# Designing an antibody against a heavy-metal-associated domain protein

The target was a heavy-metal-associated domain-containing protein from Bacteriovoracaceae. Its binding site combined helical surfaces with neighbouring strands and loops.

Target sequence: MNKMVLVLSLIFSQSIFAAGKIDITVKGMVCSFCSQGITKKFKEEGVKDVKVDLTNHLVSLELADNQKLDNARIETILKDSGYGVEKIEIK

The binder was an antibody Fv, with its heavy chain (HC) and light chain (LC) each numbered sequentially.

Starting design: VH: QVQLQESGPGLVKPSETLSLTCTVSGGSTSNYLLSWIRQPPGKGLEWIGYIPNSRFIEYNPSLKSRVTISVDTAKNQFSLNLNSVTAADTAVYYCARIGSDSDSEEEEDEEEIVWGQGTPVTVSS VL: DIVMTQSPLSLPVTPGEPASMSCRSSQSVLDDNGYILLDWYLQKPGQSPQLLIYLASNRASGVSDRFSGSGSGTNFTLKISRVEAEDVGVYYCMQGINGILTFGPGTKVDIK

Co-folded model of the target and the binder:
Amino acid sequence: MNKMVLVLSLIFSQSIFAAGKIDITVKGMVCSFCSQGITKKFKEEGVKDVKVDLTNHLVSLELADNQKLDNARIETILKDSGYGVEKIEIK
Amino acid sequence: QVQLQESGPGLVKPSETLSLTCTVSGGSTSNYLLSWIRQPPGKGLEWIGYIPNSRFIEYNPSLKSRVTISVDTAKNQFSLNLNSVTAADTAVYYCARIGSDSDSEEEEDEEEIVWGQGTPVTVSS
Amino acid sequence: DIVMTQSPLSLPVTPGEPASMSCRSSQSVLDDNGYILLDWYLQKPGQSPQLLIYLASNRASGVSDRFSGSGSGTNFTLKISRVEAEDVGVYYCMQGINGILTFGPGTKVDIK
Repeated sequence: MNKMVLVLSLIFSQSIFAAGKIDITVKGMVCSFCSQGITKKFKEEGVKDVKVDLTNHLVSLELADNQKLDNARIETILKDSGYGVEKIEIK
Repeated sequence: QVQLQESGPGLVKPSETLSLTCTVSGGSTSNYLLSWIRQPPGKGLEWIGYIPNSRFIEYNPSLKSRVTISVDTAKNQFSLNLNSVTAADTAVYYCARIGSDSDSEEEEDEEEIVWGQGTPVTVSS
Repeated sequence: DIVMTQSPLSLPVTPGEPASMSCRSSQSVLDDNGYILLDWYLQKPGQSPQLLIYLASNRASGVSDRFSGSGSGTNFTLKISRVEAEDVGVYYCMQGINGILTFGPGTKVDIK
């Protein structure tokens, strides 16, 4: 009885990690280096992955395990990089 | 229309600091990339640096030890300081603002760069 | 450090004829998002530079369709399908990989 409960608890505990994904619609210009500035700033924040689609004005973040990144911080990073924020969608 | 105008001394002595200001009219410094570029006489363009604000500045590695770019949003201006100048720093200095209007959905969303007219600076005794 | 080269450094042209110039980078300017971080600028005599082409092949607003950009990796080409007198000036390529901007030495276009 007790051994089966312990095994189930360990398996359940190991499966709780999910990477957070955030989509941001931005306002700003298209330029050859614009994706570099955005990518650099979010990488410095510790984000696992950054994808920038300037045609669709979209920044997609994959957060590191257990990373928290709230909307106010995202807006600050983007504003400090020269971009406005239209919309933030947590996936 | 957004316009940028460089201002500052046209003549600077060797070893001194070159200080230039770019004044933005008809638009804002906020939410744009603000850049300095120079062009020595008869030579090509050299990027100096850009700033969105004081926390996230990029400089040309060849100049980084001597250059500071800053923004004064209250005056709608941004500035260049280049320390310890030599004759090699003689150039036309341009300021530029990179970005589009934050309300761009009604206007075509497109790459936009506004350049100043350039200001010549000579480093000479 | 990325070195940018351009050829020819001087390009005499005849109005009405095509013109072509090259830019080469010492390293790839393709980023992780698939963007080719290469721009072309024109500086007309006595004027500030103006953007012609961004991301290797996109014409900036108000730029004539006589201008076209192409290339990938480390080799890039700017073409003018029919040269006009107003096209005189120096053409610079510029790369932006890692957020560090580097101009090429320029191609000076003059009427023959």

Initially, target Phe33 lay among HC Leu33, Tyr50 and Ile98 and LC Met94 and Leu101. HC Arg55 and Glu58 formed salt bridges with target Asp80 and Lys40, respectively. All structures and binding effects came from computation rather than measurement. Each variant was compared with its parent, the best design up to that point.

## 1. HC Phe56 to Leu and LC Asp39 to Asn

These edits left the predicted hold on the target about as it was, and neither was kept. HC Leu56 lay against target Lys41 and Asp80, as phenylalanine had, and also reached Ser81. LC Asn39 preserved the hydrogen bond to target Ser32, which apparently required no charge.

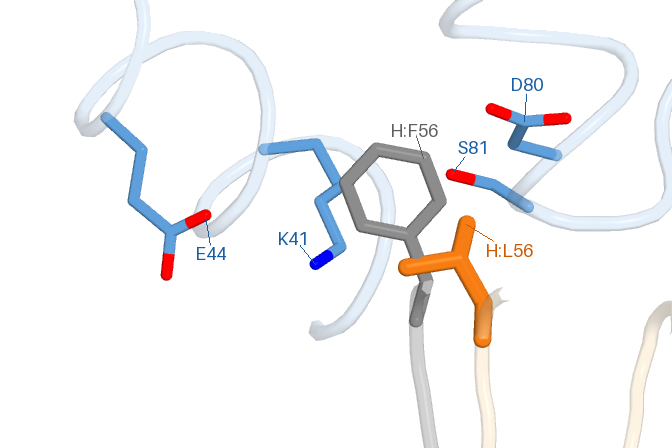
HC Phe56 (gray) to Leu (orange), with target Lys41, Glu44, Asp80 and Ser81 in blue. Here and below, any dashes link polar atoms that lie close in one sampled model; the text goes by what most predictions agree on, which may be fewer bonds.

## 2. HC Gly99 to Thr

This edit seemed to diminish predicted affinity. Glycine had grazed target Met29, and threonine only brushed Val30 and Cys31, while HC Glu111 lost its contact with target Cys31. The branched side chain may have disturbed CDR-H3 without adding useful packing.

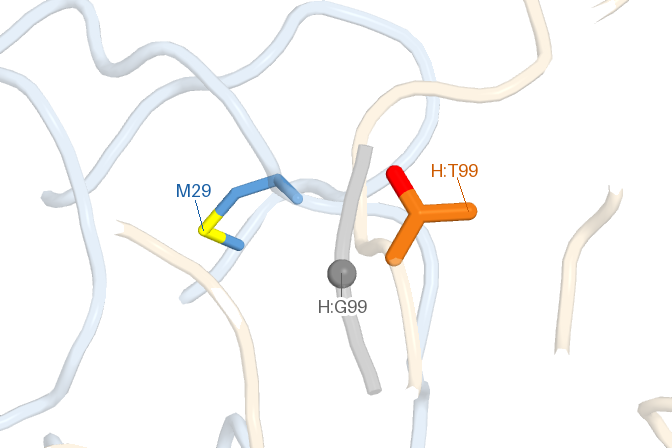
HC Gly99 to Thr, near target Met29.

## 3. HC Ile98 to Ser and LC Tyr35 to Leu

This variant was predicted to lose a great deal of affinity. HC Ile98 had rested on target Phe33, while LC Tyr35 had contacted target Asp53 and Leu54, hydrogen-bonding to the latter's backbone. Serine offers little hydrophobic surface and leucine lacks a hydroxyl, but the complex could not be modelled reliably, and the two effects were not separated.

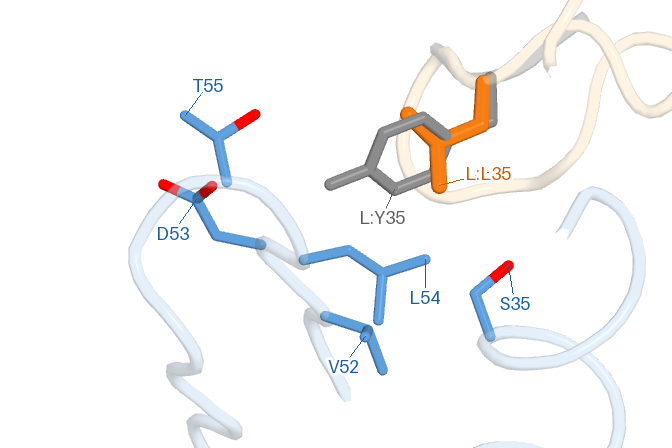
LC Tyr35 to Leu, overlaid on the parent's pose, with target Val52, Asp53 and Leu54.

## 4. HC Ile98 to Ala

Under this edit, the computed interface became weaker. Alanine was presumably too short to replace isoleucine against target Phe33, suggesting that this contact mattered in the starting design. No dependable binding geometry emerged to confirm that reading.

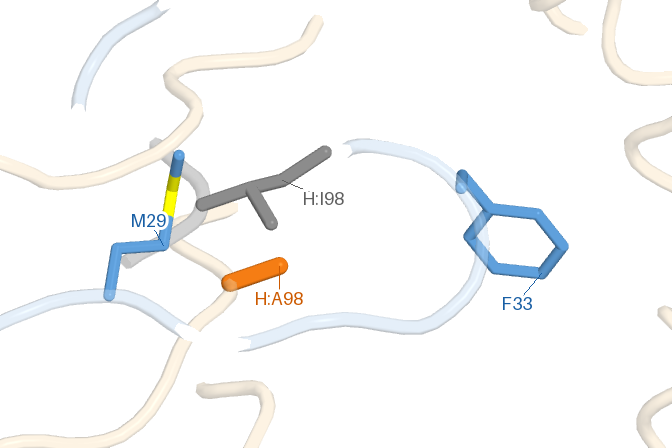
HC Ile98 to Ala, with target Met29 and Phe33.

## 5. LC Gly99 to Leu

For this variant, predicted binding improved, and it became the parent. Where glycine had only skimmed target Gln36, leucine packed against Gln36 and Gly37, plausibly filling space over the helix. The interface also rearranged: HC Glu111 replaced LC Asp39 as a hydrogen-bond partner of target Ser32, and HC Ile98 drew away from target Phe33.

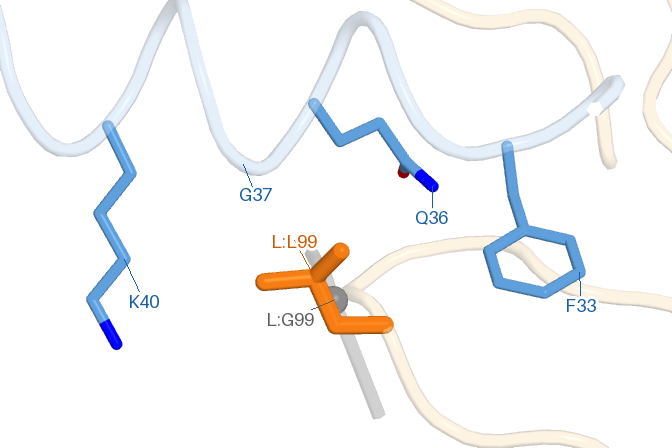
LC Gly99 to Leu, with target Phe33, Gln36, Gly37 and Lys40.

## 6. HC Glu110 to Tyr

This edit yielded a binder predicted to be roughly equivalent to the parent, and it was not retained. Glutamate had lacked a steady partner, whereas tyrosine touched target Thr55 and hydrogen-bonded to its backbone. HC Asp109 lost its own contact with that residue, perhaps cancelling the gain.

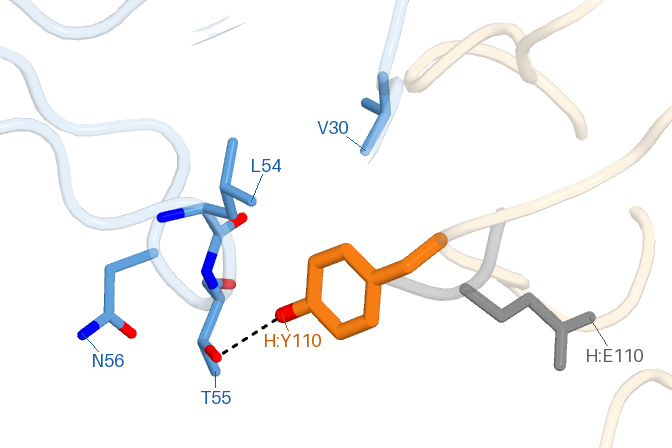
HC Glu110 to Tyr, with target Val30, Leu54, Thr55 and Asn56.

## 7. LC Leu101 to Val

This edit loosened the modelled hold on the target. Valine still reached target Phe33, but HC Tyr50 lost contact with that ring as LC Met94 gained it. The shorter side chain probably reshaped the hydrophobic pocket unfavourably.

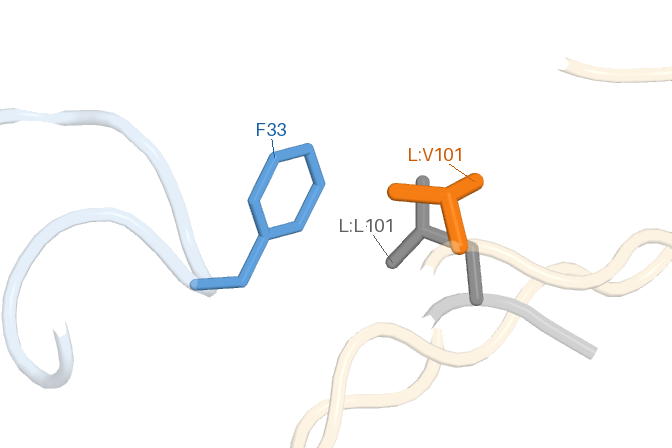
LC Leu101 to Val, beside target Phe33.

## 8. HC Phe56 to Gln and LC Leu99 to Ile

Together, these edits appeared to reduce computed affinity. HC Gln56 exchanged packing against target Lys41 and Ser81 for a hydrogen bond to Lys41. LC Ile99 kept target Gln36 but traded Gly37 for Lys40. Either reduced nonpolar coverage or altered branching could have been responsible.

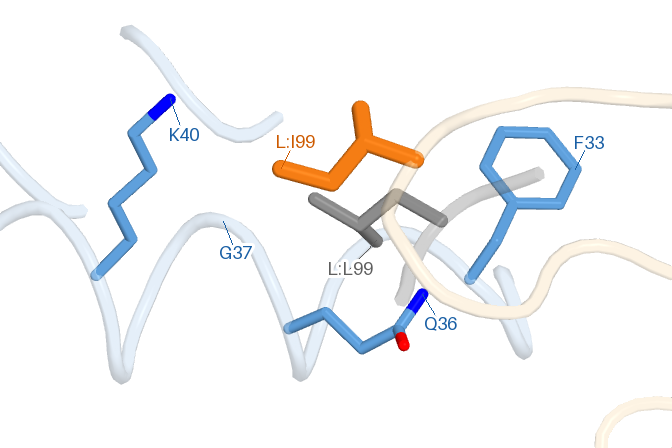
LC Leu99 to Ile, with target Phe33, Gln36, Gly37 and Lys40.

## 9. LC Asp31 to Ala

The alanine variant was predicted to lose affinity. Aspartate's hydrogen bond to target Ser35 gave way to packing against Gln36. LC Asn33 took over the bond, but HC Asn53 and Arg55 lost contacts with target Asp80, so the cost may have extended beyond CDR-L1.

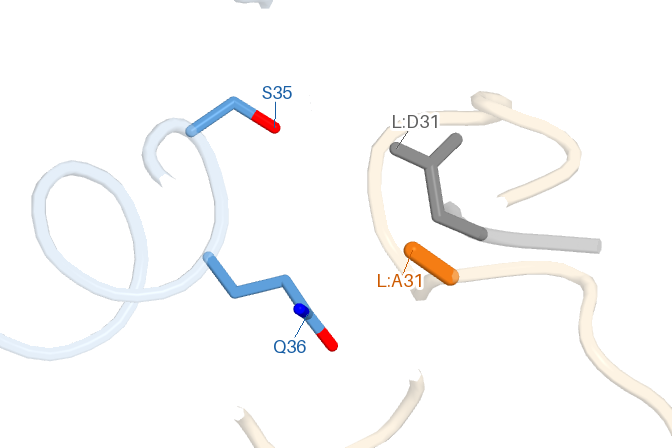
LC Asp31 to Ala, with target Ser35 and Gln36.

## 10. HC Ile98 to Gln

Under this edit, the modelled interface became neither appreciably stronger nor weaker, and the parent stood. Isoleucine now only grazed target Cys31 and Phe33, and glutamine settled against Cys31. With little Phe33 packing left to lose, the position apparently tolerated a polar residue of similar size.

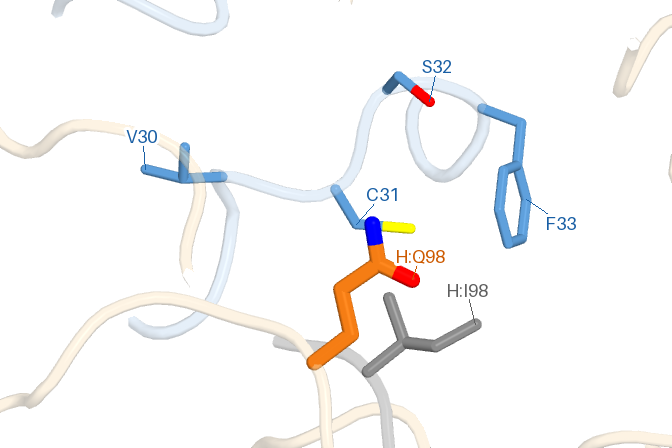
HC Ile98 to Gln, with target Val30, Cys31, Ser32 and Phe33.

## 11. HC Arg55 to Glu and LC Leu55 to Gly

For this pair, predicted binding deteriorated. The HC charge reversal removed the salt bridge to target Asp80, which glutamate would tend to repel, while LC Gly55 surrendered most of leucine's contact with target Ser32. The binder also shifted position, and neither edit could be singled out.

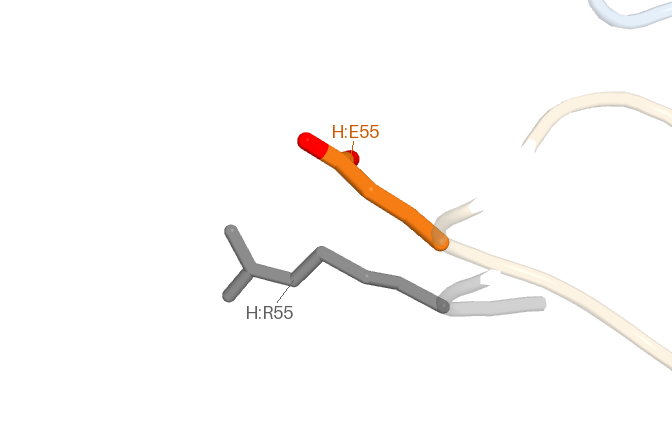
HC Arg55 to Glu, with the parent overlaid on the new pose and no target residue near enough to draw.

## 12. HC Phe56 to Asp and LC Asn33 to Val

These edits yielded a far looser binder in the prediction. HC Asp56 replaced aromatic packing with a salt bridge to target Lys41. LC Val33 lost asparagine's contacts with target Lys51 and Val52, including a backbone hydrogen bond that its side chain cannot form. The new charge pair apparently could not offset these losses.

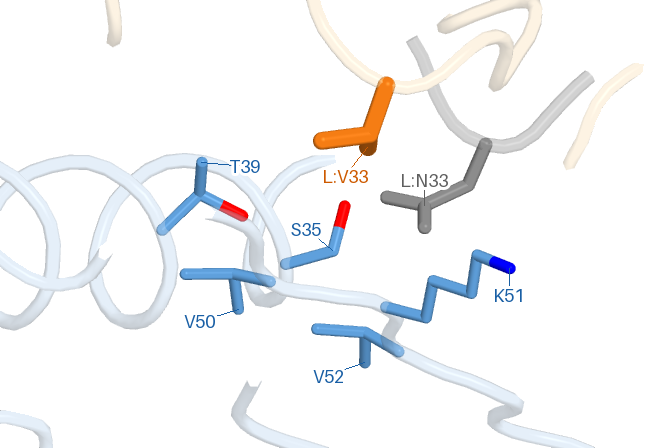
LC Asn33 to Val, with target Thr39, Val50, Lys51 and Val52.

## 13. LC Asn33 to Phe and LC Tyr35 to Phe

This pair left the predicted hold far weaker. The original side chains had hydrogen-bonded to the backbones of target Val52 and Leu54, which phenylalanine's ring cannot do. Lost bonds or added bulk at LC position 33 may explain the result, although the variant could not be placed with confidence.

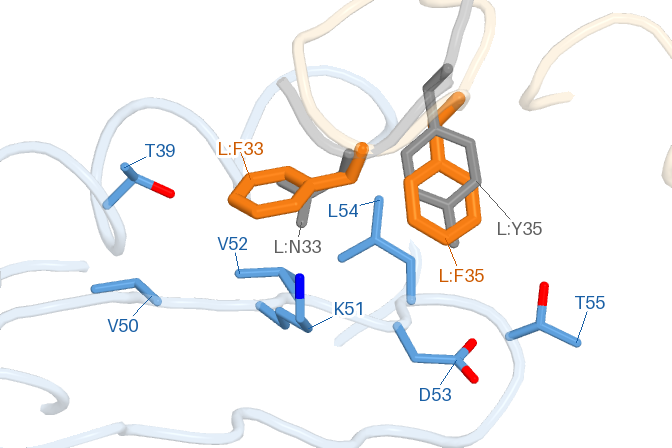
LC Asn33 to Phe and LC Tyr35 to Phe, with target Lys51, Val52, Asp53 and Leu54.

## 14. HC Glu107 to His

This edit seemed to leave computed affinity intact and was not carried forward. Neither side chain engaged the target consistently, and the loss of contact between HC Asp109 and target Thr55 had little apparent cost.

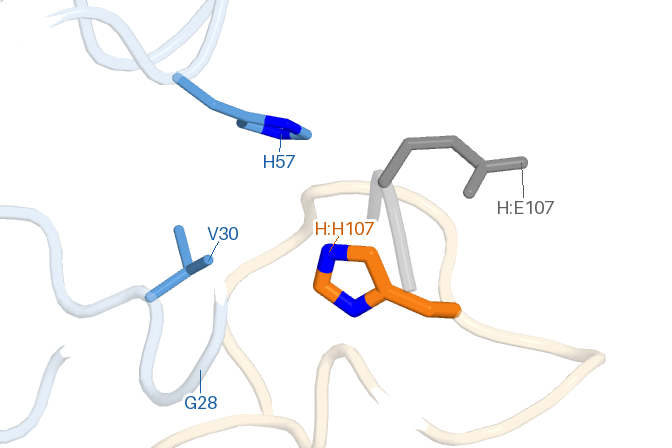
HC Glu107 to His, with the parent overlaid on the new pose beside target Gly28, Val30 and His57.

## 15. HC Pro52 to Lys and HC Ile98 to Thr

This variant was predicted to gain affinity, and both edits were kept. Proline had touched target Ser81, whereas the longer lysine reached Gly82 and Tyr83 and hydrogen-bonded to Tyr83. HC Thr98, like the isoleucine before it, made only glancing contact. Lysine's reach offered a plausible explanation, but neither edit was tested alone.

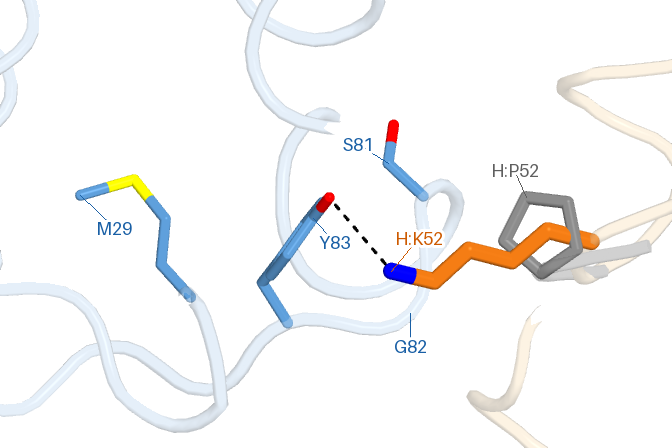
HC Pro52 to Lys, with target Met29, Ser81, Gly82 and Tyr83.

## The resulting design and the target's preferences

The best design combined LC Gly99 to Leu, HC Pro52 to Lys and HC Ile98 to Thr. It was predicted to bind far better than the starting design, with moderate confidence in its interface.

Final sequence: VH: QVQLQESGPGLVKPSETLSLTCTVSGGSTSNYLLSWIRQPPGKGLEWIGYIKNSRFIEYNPSLKSRVTISVDTAKNQFSLNLNSVTAADTAVYYCARTGSDSDSEEEEDEEEIVWGQGTPVTVSS VL: DIVMTQSPLSLPVTPGEPASMSCRSSQSVLDDNGYILLDWYLQKPGQSPQLLIYLASNRASGVSDRFSGSGSGTNFTLKISRVEAEDVGVYYCMQGINLILTFGPGTKVDIK

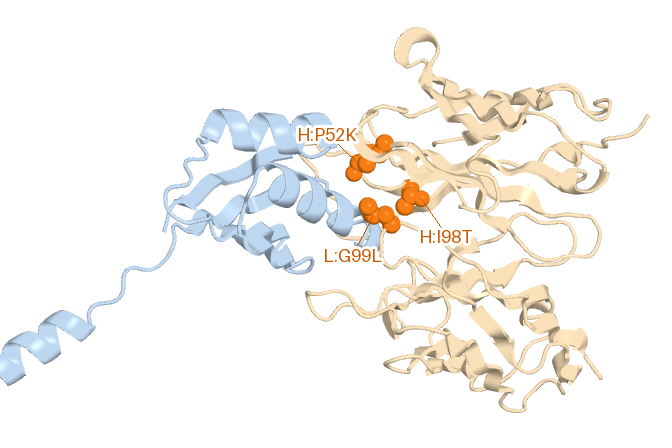
The final complex, with the target pale blue, the binder pale orange and the edited side chains as orange spheres.

The predictions favoured hydrophobic enclosure of target Phe33 by HC Leu33 and Tyr50 and LC Leu37 and Leu101, with LC Leu99 covering target Gln36 and Gly37. They also favoured hydrogen-bonding side chains in CDR-L1: LC Asp31, along with LC Asn33 and Tyr35 facing the backbone of target Val52 and Leu54.

In CDR-H2, the preferred design placed HC Lys52 against target Tyr83, paired HC Arg55 and Glu58 with opposite charges, and kept a sizeable nonpolar residue at HC position 56. HC position 98 accepted polar residues once LC Leu99 was present, while the edits at HC positions 107 and 110 offered no clear gain.

The predictions argued against shortening LC Leu101, enlarging HC Gly99, or trimming HC Ile98 while it supported target Phe33. On evidence from paired edits only, they also disfavoured reversing the charge of HC Arg55, making HC position 56 polar and, most strongly, removing the polar groups of LC Asn33 and Tyr35.